Changing a nanobody at the surface of a helix-turn-helix regulator

The starting design was a 124-residue nanobody modelled against a helix-turn-helix transcriptional regulator from Halobacteriales. All three of its binding loops, the CDRs, met a site made of helices, strands and a loop.

The target: MSDSSERLEVWCAGEEWCPITTTATLVGKKWHPVIVHRLLDGGPSGFNELKDDVDGISSKVLSDSLEDLQEKGLVAREVISEQPFRVHYSLTDRGASLEPVIAAMAEWGAEHLRAPEQ

The starting nanobody: ELQLVESGGGLVQAGGSLTVSCAASGRIFRNSLMGWSRQAPGKERELVAGILDNGLTNYADSVKGRFTISRDNAKNTLYLQMNSLKPEDTAMYYCAAALGGGDDYSGLDDADYWGQGTQVTVSG

Computed backbone of the complex, before any changes:
């Protein structure tokens, strides 16, 4: 237990693996955290529900964002009815585990950033 | 710039058959709820058939058993096979795509992309 005491640090230097940059790659698009937040808050949703609830997003950007979130293992797309067919998007367990990250982003932004006045 | 192009419309006798097709860009085709709507003169547009990217289909009651929607993912082409055609099927037929697979079949009523339409005329 000498130098092996509980000093555990993650170093983000150069091109080595870094949890900060890796996480930023997962959620580093403007809309990804917003979509995850909406799914955390409102639960599984259809595409048009998400589009209506995420103010300002276009169908194209939402579609691209959801595809990327699915590829990253954060969102799942499921057919929840066949007649008529209905599709929902939901968070995976991994996606839902982002809640502390999303909450921290929202809290810091609310405290230190202002909405544009114009 | 058009991203959905219909073809195959025409004049056909009552009781006959016709297939219309729709060419789409791969991006639209891959993750979209796709389908066909039709509009007769003086009528509202009505949803005829829809198909998800996994092959699930739905049909309007007025065409069930007579029309078949299908997709060829290798060619990014949507088809509507219309059999036992009636004069009431006369309309402009539109290909439509709703990104993200839409909410459900009715999401094609507010599809993100629409083609120019292809005319189908059924004479008695």
């Amino acid at each position: 237990m000498s130098d092996s005491s509980e000093r555990l640090e993650v170093w983000c230097a150069g091109e080595e693996w870094c949890p900060i940059t890796t996480t930023a790659t997962l959620v580093g698009k403007k809309w990804h955290p917003v979509i995850v937040h909406r799914l955390l808050d409102g639960g599984p949703s259809g595409f048009n529900e998400l589009k209506d609830d995420v103010d300002g997003i276009s169908s194209k950007v939402l579609s691209d964002s959801l595809e990327d979130l699915q590829e990253k293992g954060l969102v799942a797309r499921e057919v929840i009815s066949e007649q008529p067919f209905r599709v929902h998007y939901s968070l995976t367990d991994r996606g839902a585990s982002l809640e502390p990250v999303i909450a921290a982003m929202a809290e810091w932004g609310a405290e230190h950033l202002r909405a544009p006045e114009q | 710039e058009l991203q959905l192009v219909e073809s195959g419309g025409g004049l056909v006798q009552a009781g006959g058959s016709l297939t219309v097709s729709c060419a789409a860009s791969g991006r639209i085709f891959r993750n979209s709820l796709m389908g066909w709507s039709r509009q007769a003169p003086g009528k509202e547009r009505e949803l005829v058939a829809g198909i998800l990217d996994n092959g699930l289909t739905n049909y309007a009651d007025s065409v069930k058993g007579r029309f078949t929607i299908s997709r060829d993912n290798a060619k990014n082409t949507l088809y509507l096979q219309m059999n036992s055609l009636k004069p009431e099927d006369t309309a402009m037929y539109y290909c439509a795509a709703a990104l993200g697979g839409g909410d459900d079949y009715s999401g094609l009523d507010d599809a993100d992309y629409w083609g120019q339409g292809t005319q189908v005329t059924v004479s008695g």

Residues are numbered sequentially along each chain, not by an antibody scheme. In CDR1, R27 and R30 formed salt bridges with the target's helical D64 and E67. In CDR2, D53 paired with the target's R77. The nanobody's L33, L52, L56, N58 and Y105 gathered around the target's F85, while CDR3 also reached the target's N48, S59 and Y89. All structures and outcomes here were computed, and none was measured in an experiment. Each mutant was made from the working design, the best so far, and compared with it.

D112Q changed a CDR3 aspartate that hydrogen-bonded to the target's S59. The result was a large predicted loss, and the mutant could not be placed reliably on the target. Glutamine is longer and uncharged, so it may have suited this spot near the target's K51 less well.

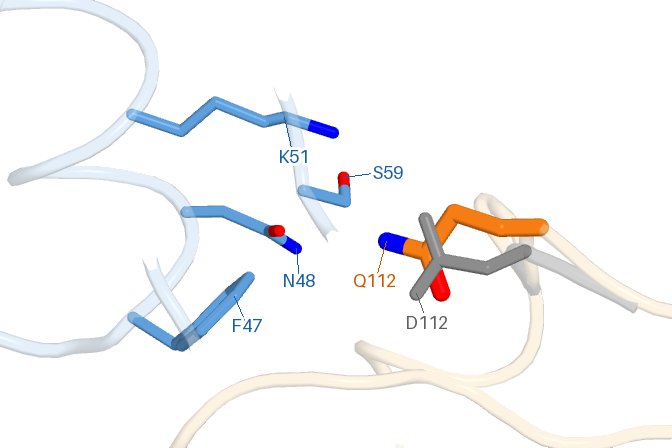
D112Q near target N48, K51 and S59, with the old side chain gray, the new one orange and target residues blue. Here and below, any dashes link polar atoms that lie close in one sampled model; the text counts only contacts that most of the models share.

R27N and D103Y came together. In CDR1, R27 had paired with the target's D64 while lying near the like-charged K60. In CDR3, D103 had hydrogen-bonded to the target backbone at F47, N48 and V87. Computed binding went down sharply, leaving no trustworthy pose. Losing either set of polar contacts could have been responsible.

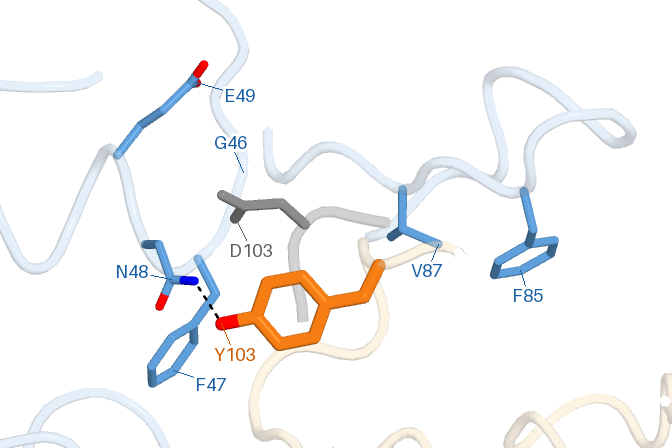
D103Y with target F47, N48 and V87.

D104N removed the charge from a CDR3 residue resting against the target's R86. Predicted binding was improved, and the change entered the working design. Asparagine kept that contact, while the nanobody's R27 and D103 gained hydrogen bonds to the target's S63 and E49 backbone, respectively. The benefit may have come from these adjustments elsewhere.

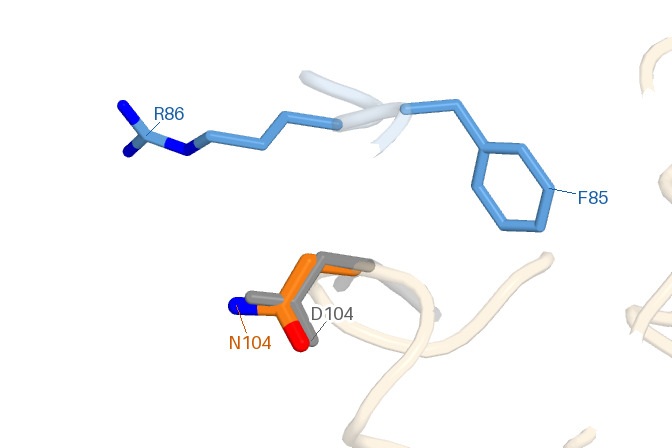
D104N beside target F85 and R86.

N104Y put an aromatic ring in place of that asparagine against the target's R86. It was predicted to diminish binding. The tyrosine made a backbone hydrogen bond to R86, but the nanobody's N31 and N58 lost hydrogen bonds to the target's E67 and Q83, which perhaps outweighed the new contacts.

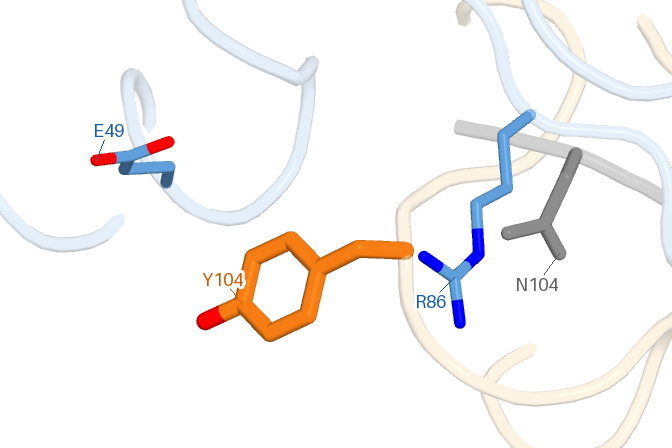
N104Y with target E49 and R86.

N104V and Y105F changed neighbors in CDR3, the first lying against the target's R86 and the second against F85, with which it shared a backbone hydrogen bond. Predicted binding was reduced. Both new side chains kept the packing, but that backbone bond disappeared, possibly because the loop shifted. Neither change could be singled out.

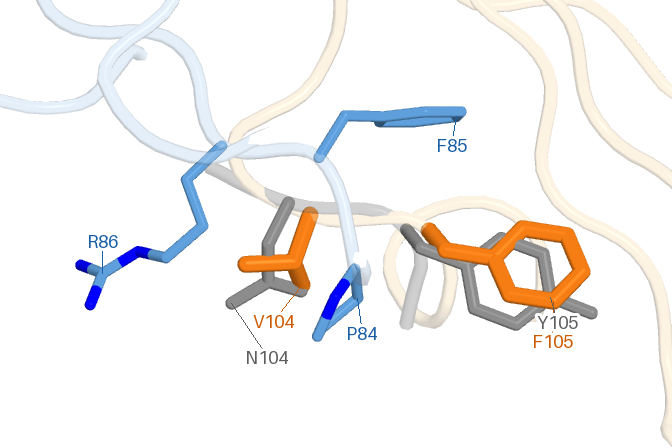
N104V and Y105F with target P84, F85 and R86.

D112Q was tried again, now alongside N104, with the aspartate still bonded to the target's S59. Computed binding fell steeply, and no dependable pose emerged. The repeat strengthened the inference that a short, acidic side chain suited this position.

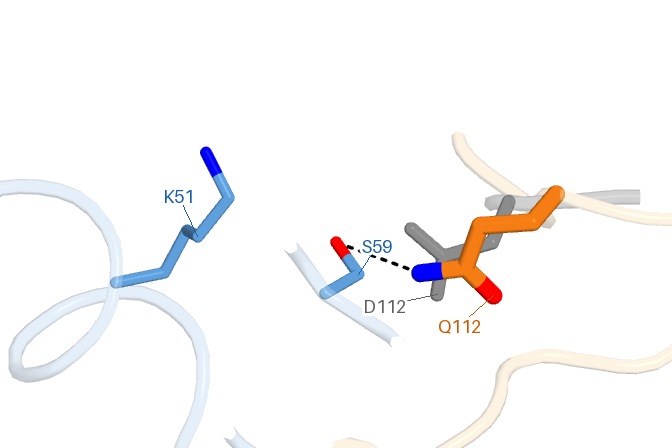
D112Q beside target K51 and S59.

L108D changed a CDR3 leucine that had no consistent contact with the target. This brought a predicted loss. The aspartate found no steady partner either, yet other contacts shifted, and the nanobody's L52 came away from the target's V87. Leucine may have supported the shape of CDR3 in a way a charged residue could not.

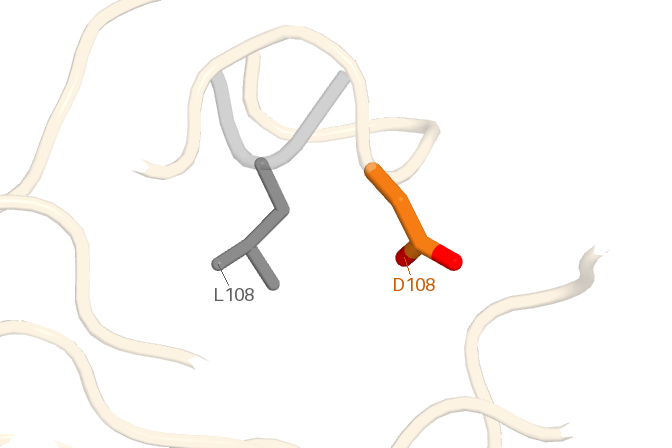
L108D, with no target residue close enough to be drawn.

L56I altered a CDR2 leucine that leaned on the target's V79 and E82. Predicted binding was greatly reduced, and the nanobody's placement became uncertain. Isoleucine is just as large but branches nearer the backbone, so shape probably mattered here as well as hydrophobicity.

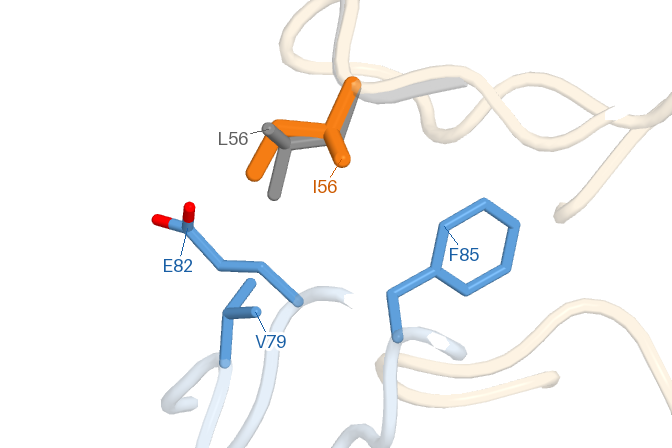
L56I among target V79, E82 and F85.

G50M and G100L gave side chains to two glycines. G50 in CDR2 had grazed the target's F85, and G100 in CDR3 had made a backbone hydrogen bond to its Y89. A large predicted loss followed, with no convincing pose. Crowding or a distorted backbone at either position could explain it.

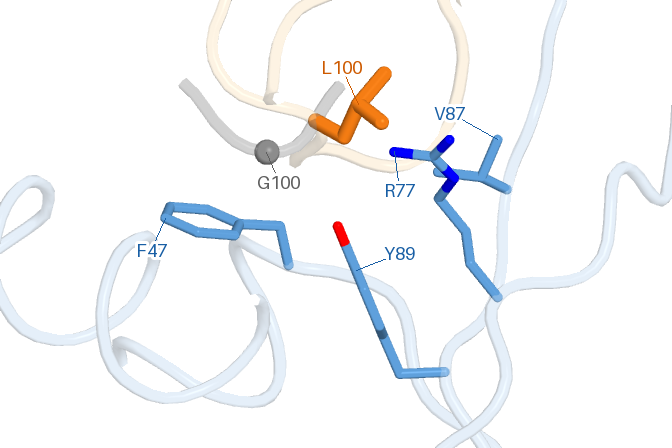
G100L with target F47, R77, V87 and Y89.

F29P was paired with N104Y. F29 in CDR1 had no lasting target contact, while N104 lay against the target's R86. Computed binding went up, and both changes were carried forward. P29 only brushed the target's S63 and E67, and Y104 its E49, P84 and R86. CDR1 contacts were rearranged: R30 traded its salt bridge with the target's E67 for a backbone hydrogen bond, and N31 left E67 for Q70 and R77. Since N104Y alone had been a predicted loss, proline made the difference in this pairing, perhaps by restricting the shape of CDR1.

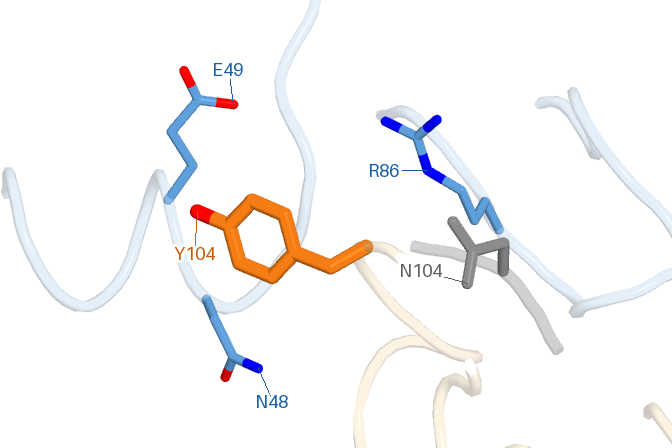
N104Y near target N48, E49 and R86.

R30S and Y105N shortened two side chains. R30 had lain against the target's E67, bonding to it through the backbone, while Y105 now only skimmed the target's P84 and R86. Predicted binding was essentially unchanged, and the working design stayed as it was. S30 kept the backbone bond and added a side-chain hydrogen bond to E67, while N105 had no regular partner. Neither large side chain seemed essential at this stage.

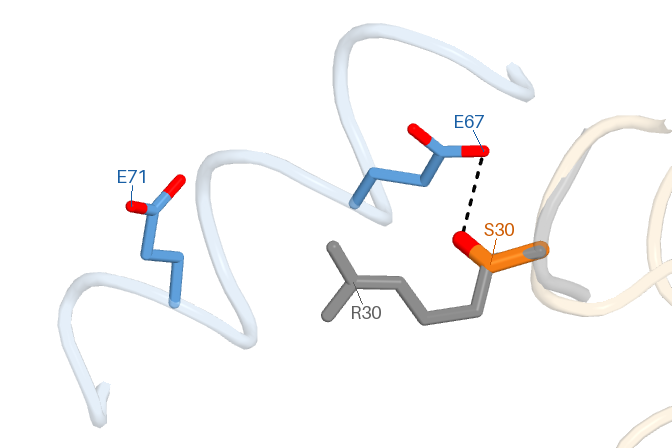
R30S beside target E67 and E71.

Y104D and Y105F replaced two CDR3 tyrosines, both in light contact with the target's P84 and R86. The pair was predicted to diminish binding. D104 settled against R86 and F105 against the target's F85, but the nanobody's L52 and L56 lost touch with the target's V79. Closer packing in CDR3 may have come at a cost to CDR2.

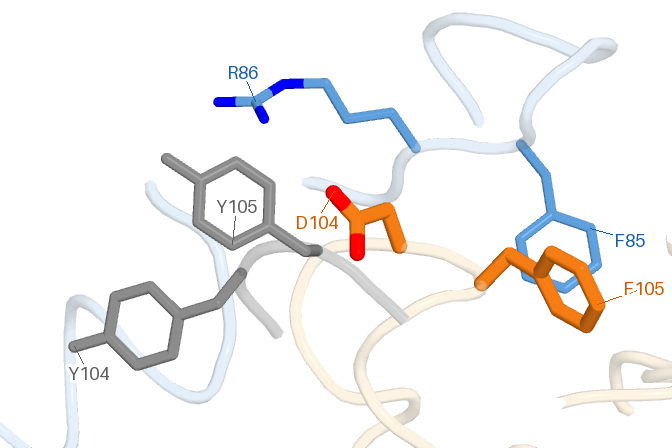
Y104D and Y105F with target F85 and R86.

A98N placed an amide at a CDR3 position where alanine had made no stable target contact. It gave a predicted gain and joined the working design. N98 hydrogen-bonded to the target's N48, and the nanobody's N58 regained contacts with the target's Q83 and P84. Asparagine likely supplied the reach and polar group that alanine lacked.

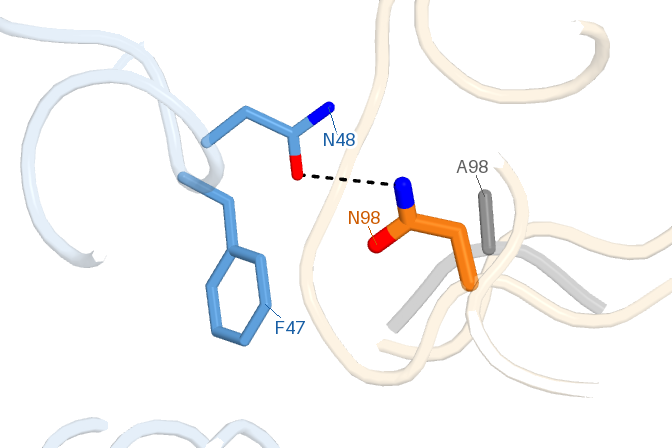
A98N beside target F47 and N48.

Y104V changed a tyrosine that, in the new working design, rested on the target's P84 and F85 and shared a backbone hydrogen bond with F85. Computed binding dropped a long way. Valine made only glancing contact with the target's R86, and was probably too short to cover the surface the ring had occupied.

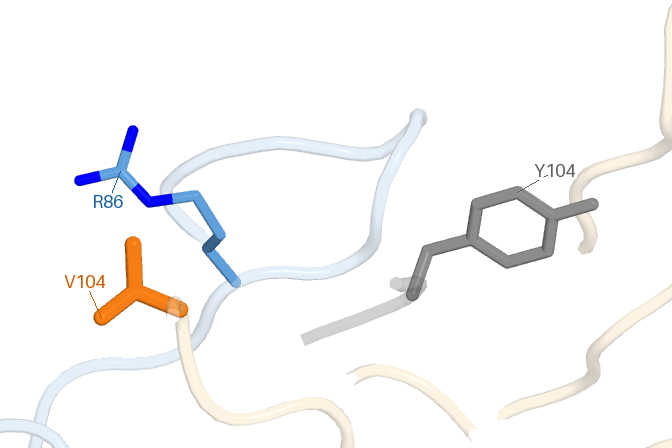
Y104V near target R86.

Y104D restored the starting residue in place of the same ring on the target's P84 and F85. The predicted loss was large. Aspartate lay against the target's R86 instead, and the nanobody's N98, L99 and G101 all lost hydrogen bonds to the target. This suggested that tyrosine helped position much of CDR3.

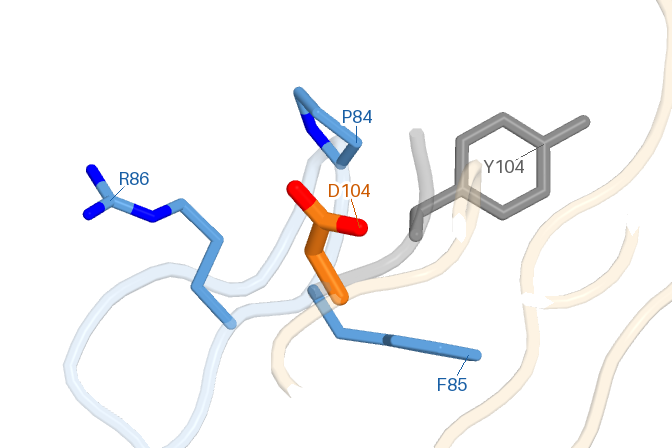
Y104D with target P84, F85 and R86.

G101Y added a ring to a CDR3 glycine whose backbone hydrogen-bonded to the target's R77. It was predicted to diminish binding severely, and no reliable pose was found. There may have been too little room for a side chain.

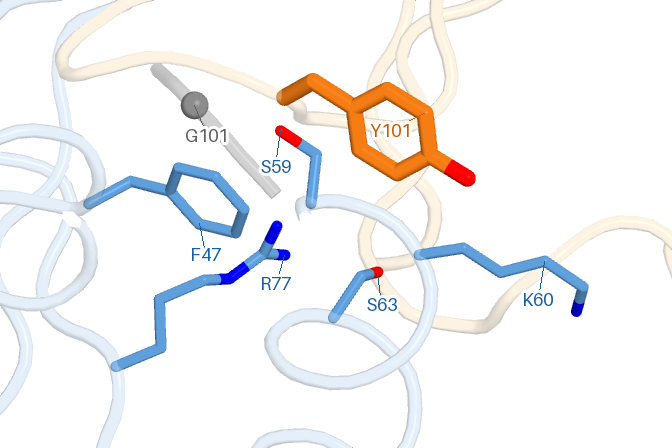
G101Y among target F47, S59, K60, S63 and R77.

Y104I exchanged the tyrosine on the target's P84 and F85 for a branched hydrophobic residue. Predicted binding was much reduced. Isoleucine scarcely reached those two residues, and the nanobody's N58 lost contacts with the target's Q83 and P84. Hydrophobicity alone apparently could not replace the flat ring in this setting.

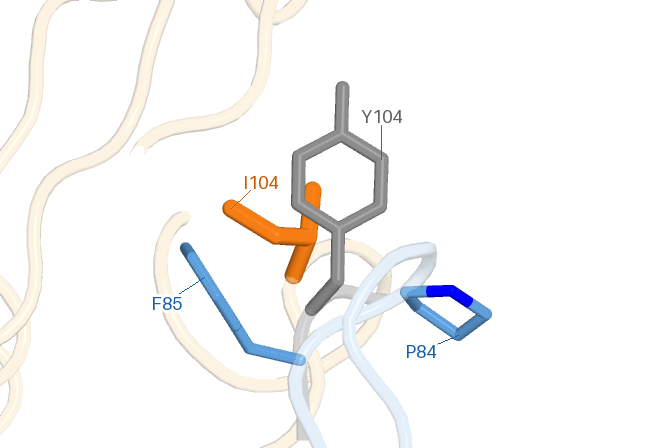
Y104I beside target P84 and F85.

G101E put an acidic side chain on the glycine bonded to the target's R77. Computed binding went down heavily, with no credible pose, although glutamate can in principle pair with arginine. That tyrosine and glutamate fared alike pointed to a need for glycine's small size or backbone freedom.

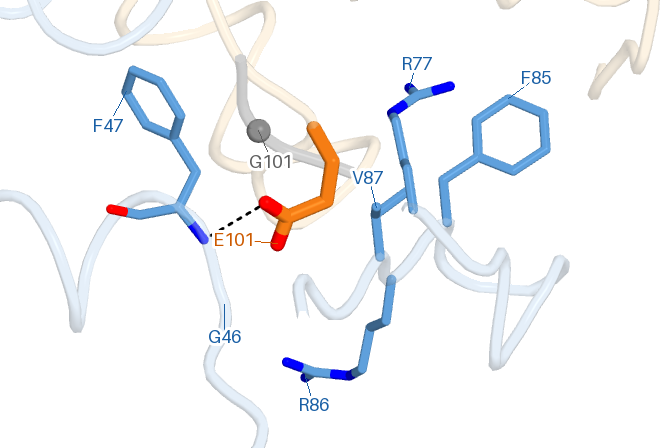
G101E with target F47, R77, R86 and V87.

The best design overall carried F29P, A98N and D104Y, the last reached by way of asparagine. Its predicted binding was greatly improved over the start, though confidence in the modelled interface was only moderate.

Its sequence: ELQLVESGGGLVQAGGSLTVSCAASGRIPRNSLMGWSRQAPGKERELVAGILDNGLTNYADSVKGRFTISRDNAKNTLYLQMNSLKPEDTAMYYCAANLGGGDYYSGLDDADYWGQGTQVTVSG

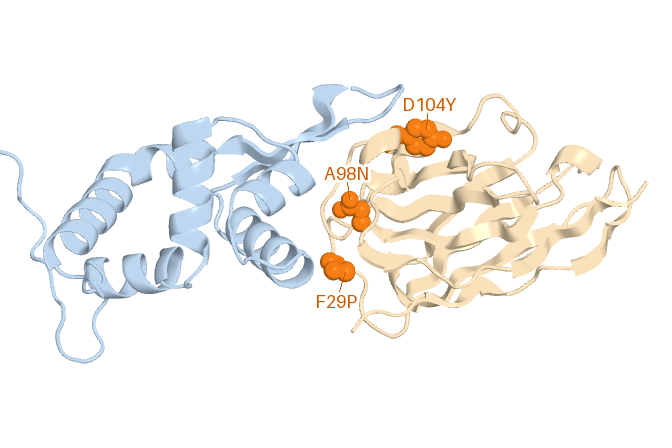
The whole final complex, with the target pale blue, the nanobody pale orange and side chains that differ from the start as orange spheres.

The predictions favored a binder that surrounded the target's F85 and its loop with L33, L52, L56, N58 and Y104. Tyrosine was the best residue tried at 104 once P29 and N98 were present, although asparagine had beaten it earlier. Around that patch, the favored design matched polar partners: the nanobody's R27 with the target's D64 and E67, N31 with Q70, D53 with R77, N98 with N48, D103 with R86, and D112 with K51 and S59. Its glycines at 100 to 102 bonded to the target's strands through the backbone, while positions 30 and 105 tolerated smaller polar residues together.

The predictions argued against bulky side chains at the nanobody's position 101, isoleucine at 56, glutamine at 112 and aspartate at 108, and against giving up the ring at 104 once it lay on the target's P84 and F85. They also favored judging each change in context, since residues with little target contact, such as 29 and 108, could alter how the rest of the nanobody sat.